Interface mutations in a minibinder against a bacterial methylated-DNA--protein-cysteine methyltransferase

The target was a bacterial methylated-DNA--protein-cysteine methyltransferase, a protein that repairs alkylated guanine in DNA. The site comprised helices and adjoining loops rich in lysine and arginine, and the binder was a 90-residue minibinder.

Target sequence: MIAISHYESPLGTVLLAAKEKSLIGLRITPQTADLSKYHEPIEEQPQNPVLLAAKSRLDRYFAGEKPSINELPLNPIGNKFSQTVRNLLKTIPYGKTTSYGAIAQQVASIRGIKKMSAQAIGGAVGRNPIAIIIPCHRVIGKSGALVGYTGGLDLKIALLQHESNTSTPGSPSNGHPQPPPANFPGLSKKLS

Starting binder sequence: PPRKRLRIKVRGRGRPFPVERLLDFLRRLLSSKPNLGLSLDVNEDGTDVDLVAIAEGIDDDDVSAVDKFLYADIDDVDDYDFDFELDDED

Predicted starting complex, target first:
């Protein structure tokens, strides 16, 4: 059984989905959610403990806090490749970005090969079912181009700008975030 | 160039894999490689595929092209697990 609830965010209505004790979906654009692959009944459960915890985490995120990714059990649907990419996404610090090419190099290293397709990485990034918490919005093109985002580039811009404005005192408020350099040093650090 | 073996295993989750698309792709990708051999084993339901391509000069650029095809160009890619290796034949 799939539990769902809606959350009203500054970016619009968010669909949240949980199964058992884990979050399985967070979609800023609810129409892009695809829960049919679970082949299970869907039920509104606004008091579900996992969904309530996800809403609380979203409140803190949009208030400018930097909640830990480990606060919620996550179990997104995906093959082994998609999960490998998502594990790398989880390492991108709040307010920082990396490139599709940098992620491709990390996947190539994990697989013991010299080269991995950045377009394959782009596909896996775009299929992320748990937006914000798994930070697919923090991946940009080599030149700083935003490339794409499920639900539209306006959402990606808004998320990046929010994180930029709340990362350091005096962050710019000029309407569009500047992408960081492609070599993102925080990507390799997992210190607590 | 050394003779290489590219093994591609597909495990579907109840969905048949479009194996003809993979074969067509590999023939085009590897068409210029000397002594190309393809072998294919597909289960009754079409959900599990075991494909081996052997040719001289298969390299990491070819592996990257296969990655792009499988993970970026195949629809409903999360319905499949892919496992593939490139090794020396001799």

In the starting model, the binder's second helix lay against target residues including Lys115, Met116 and Ala120, and the following loop ran past target Asn79. All structures and binding outcomes were computational estimates, and none was measured.

1. Mutation of binder Asp67 to Gln placed the design far above the starting sequence in predicted binding. In the second helix, the aspartate had formed a salt bridge with target Arg111 and rested against Met116. The glutamine kept the Met116 contact and exchanged the salt bridge for hydrogen bonds to the target backbone at Lys115 and Ser117. Target Arg111 now hydrogen-bonded to binder Tyr71 and the backbone of binder Phe82. The longer, neutral amide seemed better suited to this exposed backbone, and it was carried forward.

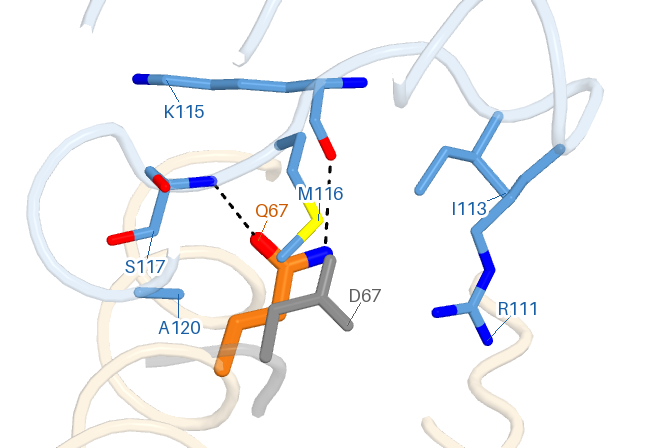
Binder Asp67 to Gln, with the old side chain in gray, the new one in orange, and target residues including Arg111, Lys115, Met116 and Ser117 in blue. Dashes in these pictures mark polar contacts in a single prediction; the description keeps to bonds found in a majority of the models.

2. Introducing Gln67 to Leu produced a steep decline in predicted binding. The binder could no longer be placed reliably on the target. Leucine is close to glutamine in size, but its side chain cannot hydrogen-bond to target Lys115 or Ser117, which suggested that those bonds mattered more than bulk beside Met116. Gln67 was retained.

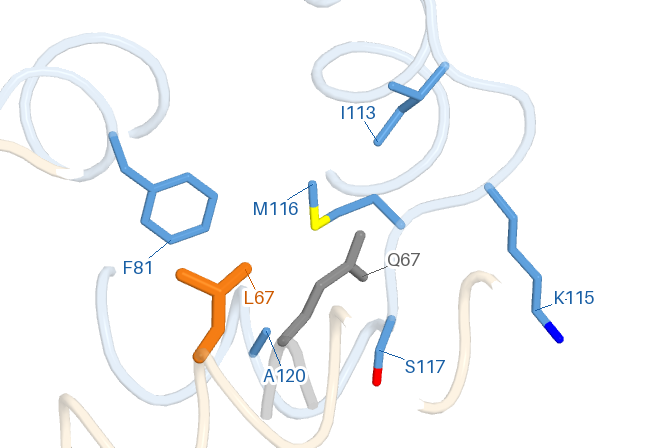
Binder Gln67 to Leu, beside target Lys115, Met116 and Ser117.

3. With Lys68 to Tyr and Asp78 to Ser on the binder, predicted binding was sharply down on the running best. No dependable bound arrangement emerged. Helical Lys68 had lain against target Gln119, while Asp78, in the loop, had touched target Gly78 and hydrogen-bonded to Ser82 and the Asn79 backbone. A short, uncharged serine may have weakened this network, but its effect could not be separated from that of the bulky tyrosine. Neither was kept.

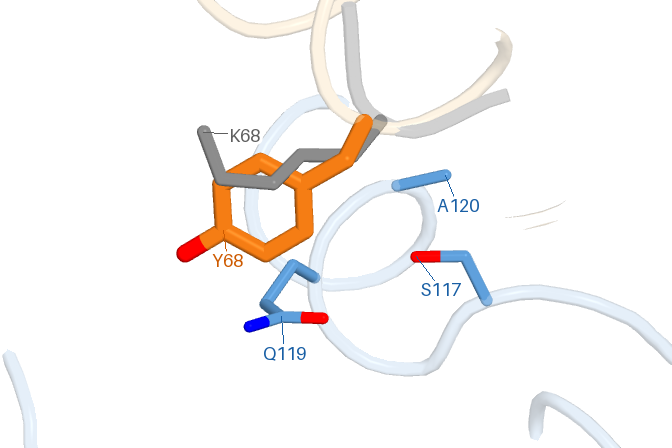
Binder Lys68 to Tyr, overlaid on the earlier design's pose, with target Ser117, Gln119 and Ala120.

4. As a result of Ser64 to Val and Asp79 to Phe, the binder gained predicted affinity. In the helix, serine had touched only target Lys115, whereas valine also met Ser117. In the loop, the aspartate had no persistent partner in the running best, and the phenylalanine settled against target Lys37, plausibly along the hydrocarbon part of its side chain. Either mutation could have been responsible, and both entered the running best.

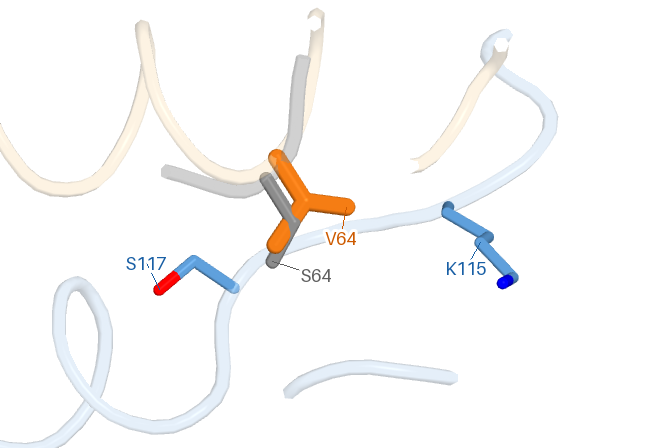
Binder Ser64 to Val, with target Lys115 and Ser117.

5. The next design modelled Phe79 to Trp, which appeared to leave binding essentially unaffected. The larger ring only grazed target Lys37, where phenylalanine had rested against it, so close packing there seemed not to be critical. Phe79 remained.

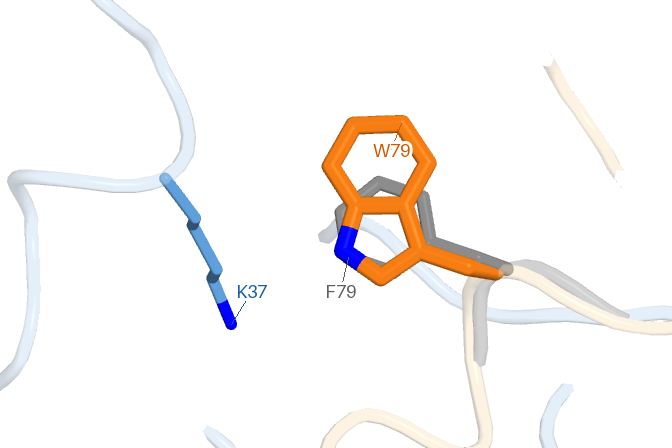
Binder Phe79 to Trp, beside target Lys37.

6. Evaluation of Tyr71 to Phe with Phe82 to Leu put predicted binding far below the running best. The position of the binder became uncertain. Helical Tyr71 had nestled among target Phe81, Met116 and Ala120, hydrogen-bonding to Arg111 through its hydroxyl and to Arg127 through its backbone. Binder Phe82, in the fourth strand, had bonded to target Arg111 through its backbone. Loss of the hydroxyl or altered packing of the strand could each have contributed, and both mutations were dropped.

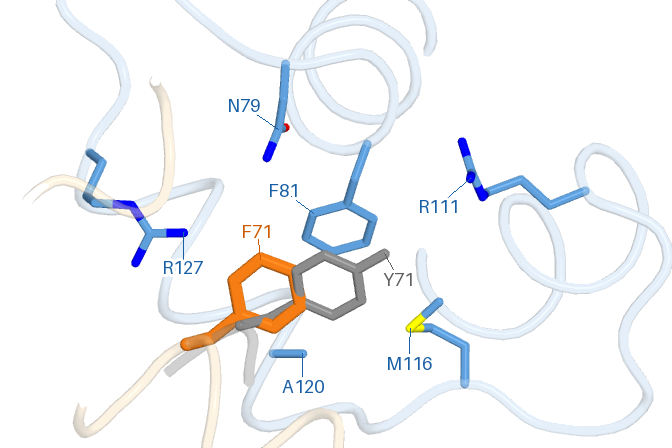
Binder Tyr71 to Phe, among target Phe81, Arg111, Met116, Ala120 and Arg127.

7. Introducing Arg15 to Gln and Lys68 to Arg gave no appreciable shift in predicted binding. Loop residue 15 lost a marginal contact with target His39, and Arg68 leaned on target Gln119 as the lysine had. The first contact appeared dispensable, and one long, basic side chain apparently served as well as another at position 68. The running best was unchanged.

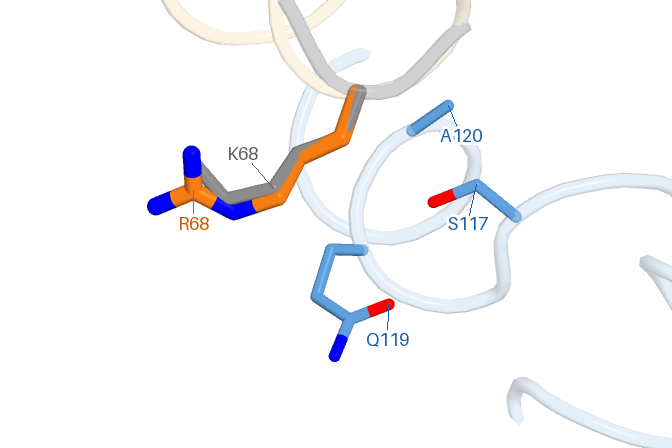
Binder Lys68 to Arg, near target Ser117, Gln119 and Ala120.

8. With Arg13 to Pro and Val64 to Ser on the binder, computed binding was down relative to the running best. Loop residue Arg13 had hydrogen-bonded to the backbone of target Gly78 and touched Asn79, and proline did neither. Ser64 still met target Ser117 but lost Lys115. Both positions gave up contacts, so the decline could not be assigned to one, and neither mutation was kept.

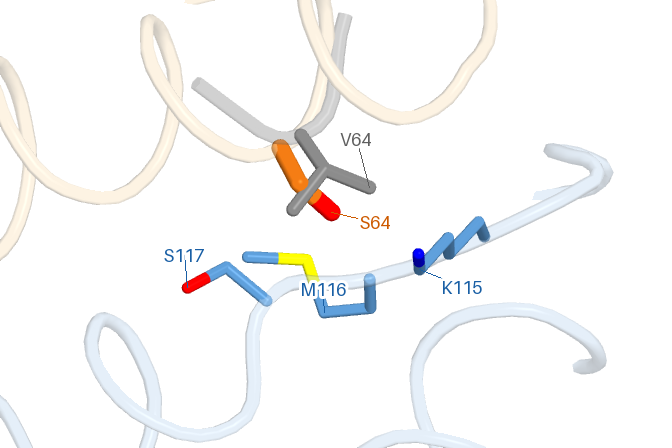
Binder Val64 to Ser, with target Lys115, Met116 and Ser117.

9. As a result of Asp78 to Pro and Tyr80 to Arg, much predicted affinity was lost. No well-defined complex was obtained. Asp78 had formed a salt bridge with target Arg127 alongside its hydrogen bonds to Asn79 and Ser82, while binder Tyr80 had bonded to target Asn79 through its backbone. Removal of the carboxylate was a plausible cause, although added positive charge near a basic surface may also have counted. Both mutations were discarded.

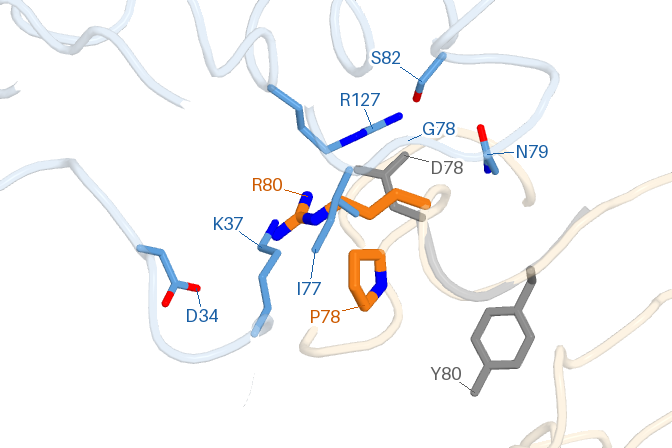
Binder Asp78 to Pro and Tyr80 to Arg, overlaid on the earlier design's pose, with target Lys37, Asn79, Ser82 and Arg127.

10. When Tyr71 to Ala and Tyr80 to Phe were modelled, they appeared to impair binding severely. The binder had no clear placement. Alanine removed the ring that had sat among target Phe81, Met116 and Ala120, whereas phenylalanine at position 80 could in principle have kept the backbone bond to target Asn79. This pointed to position 71 without isolating it. Both tyrosines stayed.

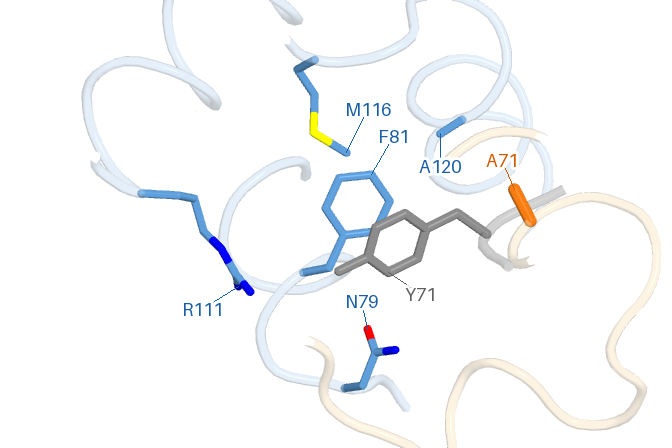
Binder Tyr71 to Ala, among target Phe81, Arg111, Met116 and Ala120.

11. Evaluation of Arg13 to Tyr with Asp78 to Glu placed predicted binding above the running best. Tyr13 gave up the contacts with target Gly78 and Asn79 and merely brushed Lys80. Glu78 preserved the aspartate's interactions and added a salt bridge to target Arg86, packing against Arg127 and a main-chain hydrogen bond with Asn79. Its extra methylene probably brought both arginines within reach. The two mutations were carried forward together.

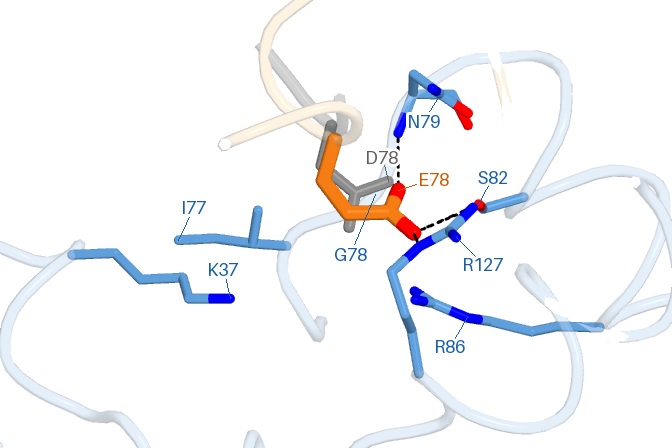
Binder Asp78 to Glu, with target Asn79, Ser82, Arg86 and Arg127.

12. Introducing Tyr71 to Arg and Phe79 to His brought a large decline in predicted binding. The bound geometry could not be established. Arginine put a positive charge where tyrosine had met nonpolar target residues near Arg111 and Arg127, and histidine offered a more polar ring where Phe79 had lain against target Lys37 and Ile77. Either could have been unfavorable, and neither was adopted.

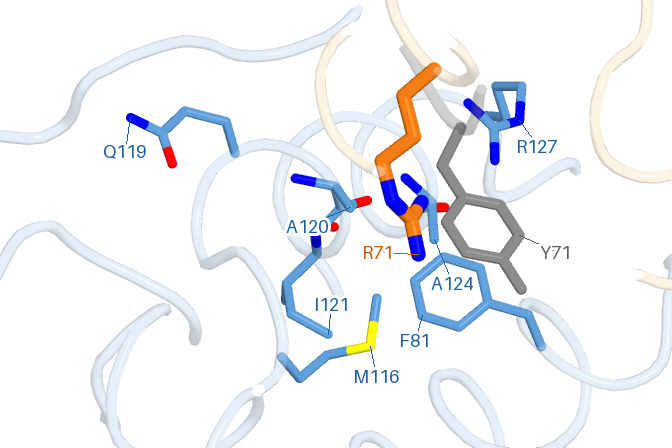
Binder Tyr71 to Arg, overlaid on the earlier design's pose, with target Phe81, Met116, Ala120 and Arg127.

13. With Ala72 to Thr on the binder, predicted binding was up on the running best. The helical alanine had made no lasting contact in that design, and the larger threonine lightly touched target Gln119 and Ala120. Such faint contacts did not clearly explain the gain. Thr72 was carried forward.

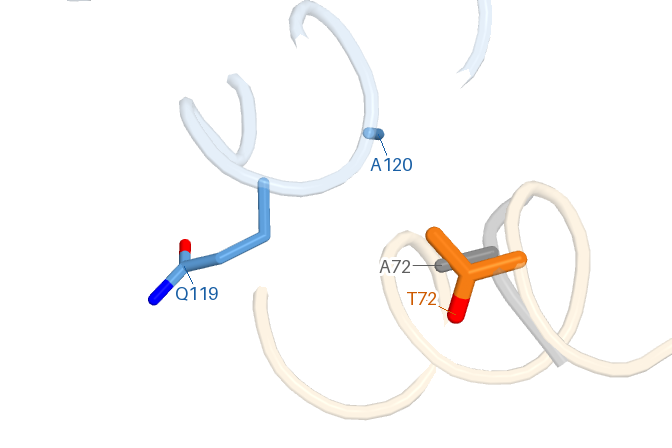
Binder Ala72 to Thr, beside target Gln119 and Ala120.

14. As a result of Asp60 to Gly and Glu78 to Lys, predicted affinity fell greatly. No trustworthy model of the complex resulted. Glycine removed a helical side chain that had rested on target Lys114 and Lys115, and lysine reversed the charge that had paired with target Arg86 and Arg127. Repulsion seemed likely, though a loosened helix could not be excluded. Both mutations were rejected.

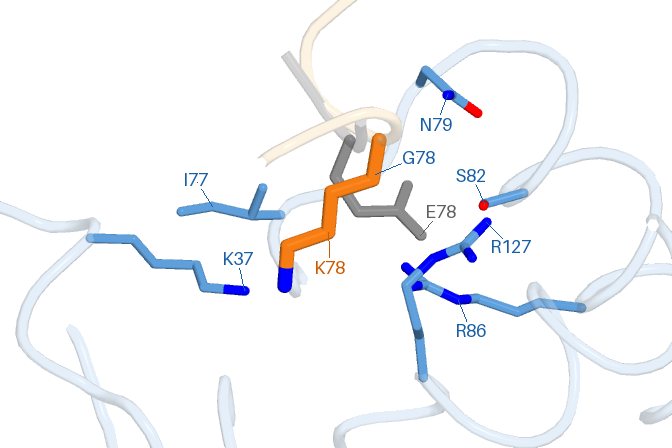
Binder Glu78 to Lys, overlaid on the earlier design's pose, with target Asn79, Ser82, Arg86 and Arg127.

15. The reversion of Glu78 to Asp was modelled alone and appeared to impair binding. Aspartate kept the bonds to target Ser82 and Arg127 but lost the Arg86 salt bridge, the packing against Arg127 and the side-chain bond to the Asn79 backbone. With the charge unchanged, this supported a role for side-chain length in design 11. Glu78 was retained.

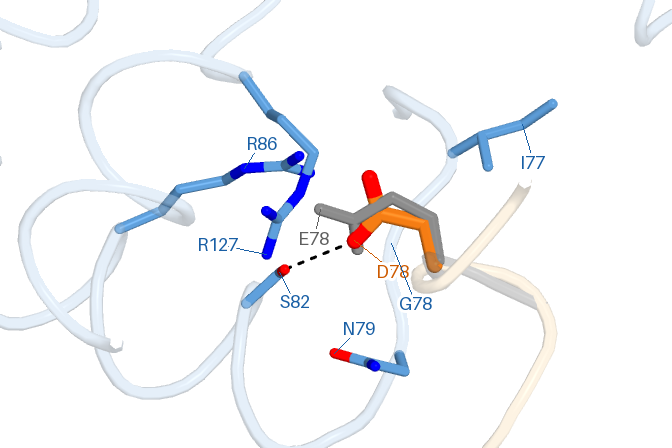
Binder Glu78 to Asp, with target Asn79, Ser82, Arg86 and Arg127.

16. Evaluation of Val64 to Ala placed predicted binding about level with the running best. Alanine touched target Lys115 and Ser117 just as valine had, so a methyl group appeared sufficient at this point on the helix. Val64 remained.

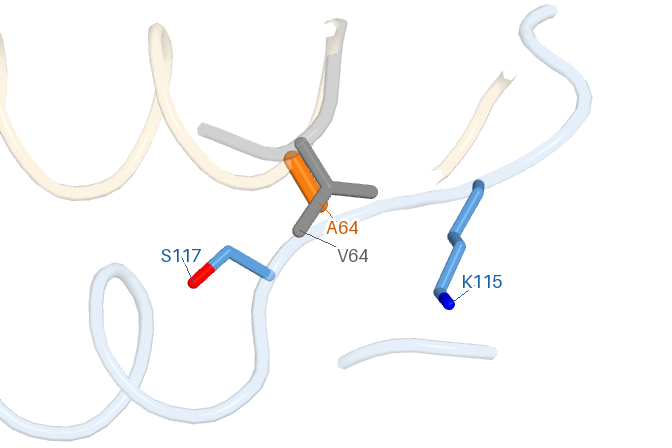
Binder Val64 to Ala, beside target Lys115 and Ser117.

17. Introducing Glu78 to Pro caused a large drop in predicted binding. Proline preserved the main-chain hydrogen bond with target Asn79 and still lay against Arg127, but the salt bridges, side-chain hydrogen bonds and Gly78 contact disappeared. The surviving contacts apparently could not compensate for the missing carboxylate, and the mutation was not kept.

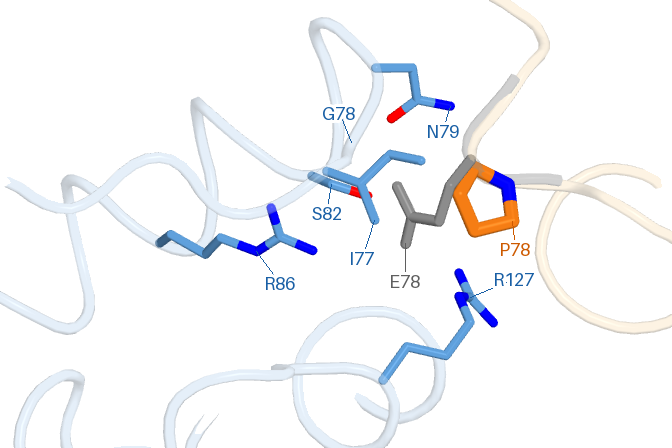
Binder Glu78 to Pro, with target Gly78, Asn79, Ser82, Arg86 and Arg127.

Design 13 was the best overall, with predicted binding far above that of the start. It carried Arg13 to Tyr, Ser64 to Val, Asp67 to Gln, Ala72 to Thr, Asp78 to Glu and Asp79 to Phe.

Final binder sequence: PPRKRLRIKVRGYGRPFPVERLLDFLRRLLSSKPNLGLSLDVNEDGTDVDLVAIAEGIDDDDVVAVQKFLYTDIDDVEFYDFDFELDDED

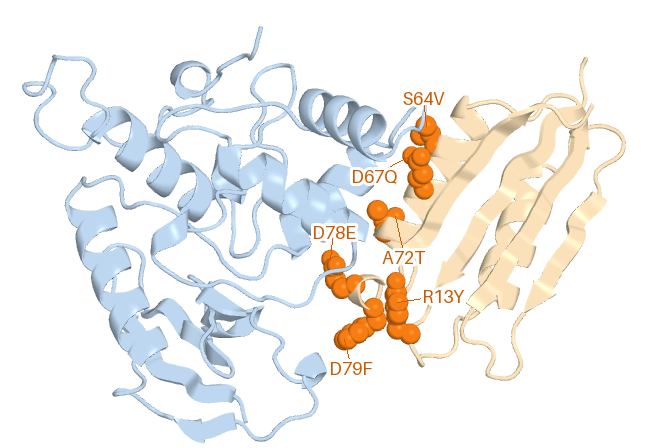
The whole final complex, with the target in pale blue, the binder in pale orange and the side chains that differ from the start as orange spheres.

The predictions favored an interface carried by the binder's second helix and following loop, chiefly at positions 67, 78 and probably 71. Position 67 called for a neutral amide able to hydrogen-bond to the target backbone at Lys115 and Ser117. Position 78 called for an acid long enough to reach both target Arg86 and Arg127 while bonding to Ser82 and Asn79. At position 71, tyrosine appeared to suit the patch formed by target Phe81, Met116 and Ala120, although it was only ever replaced alongside another mutation.

Around these, the predictions accommodated a small nonpolar residue at binder position 64, a long basic one at 68 and a large aromatic one at 79, and preferred threonine to alanine at 72. They disfavored aspartate or leucine at 67 and proline or, less strongly, aspartate at 78. On the evidence of paired mutations, they also argued against serine or lysine at 78 and against replacing Tyr71.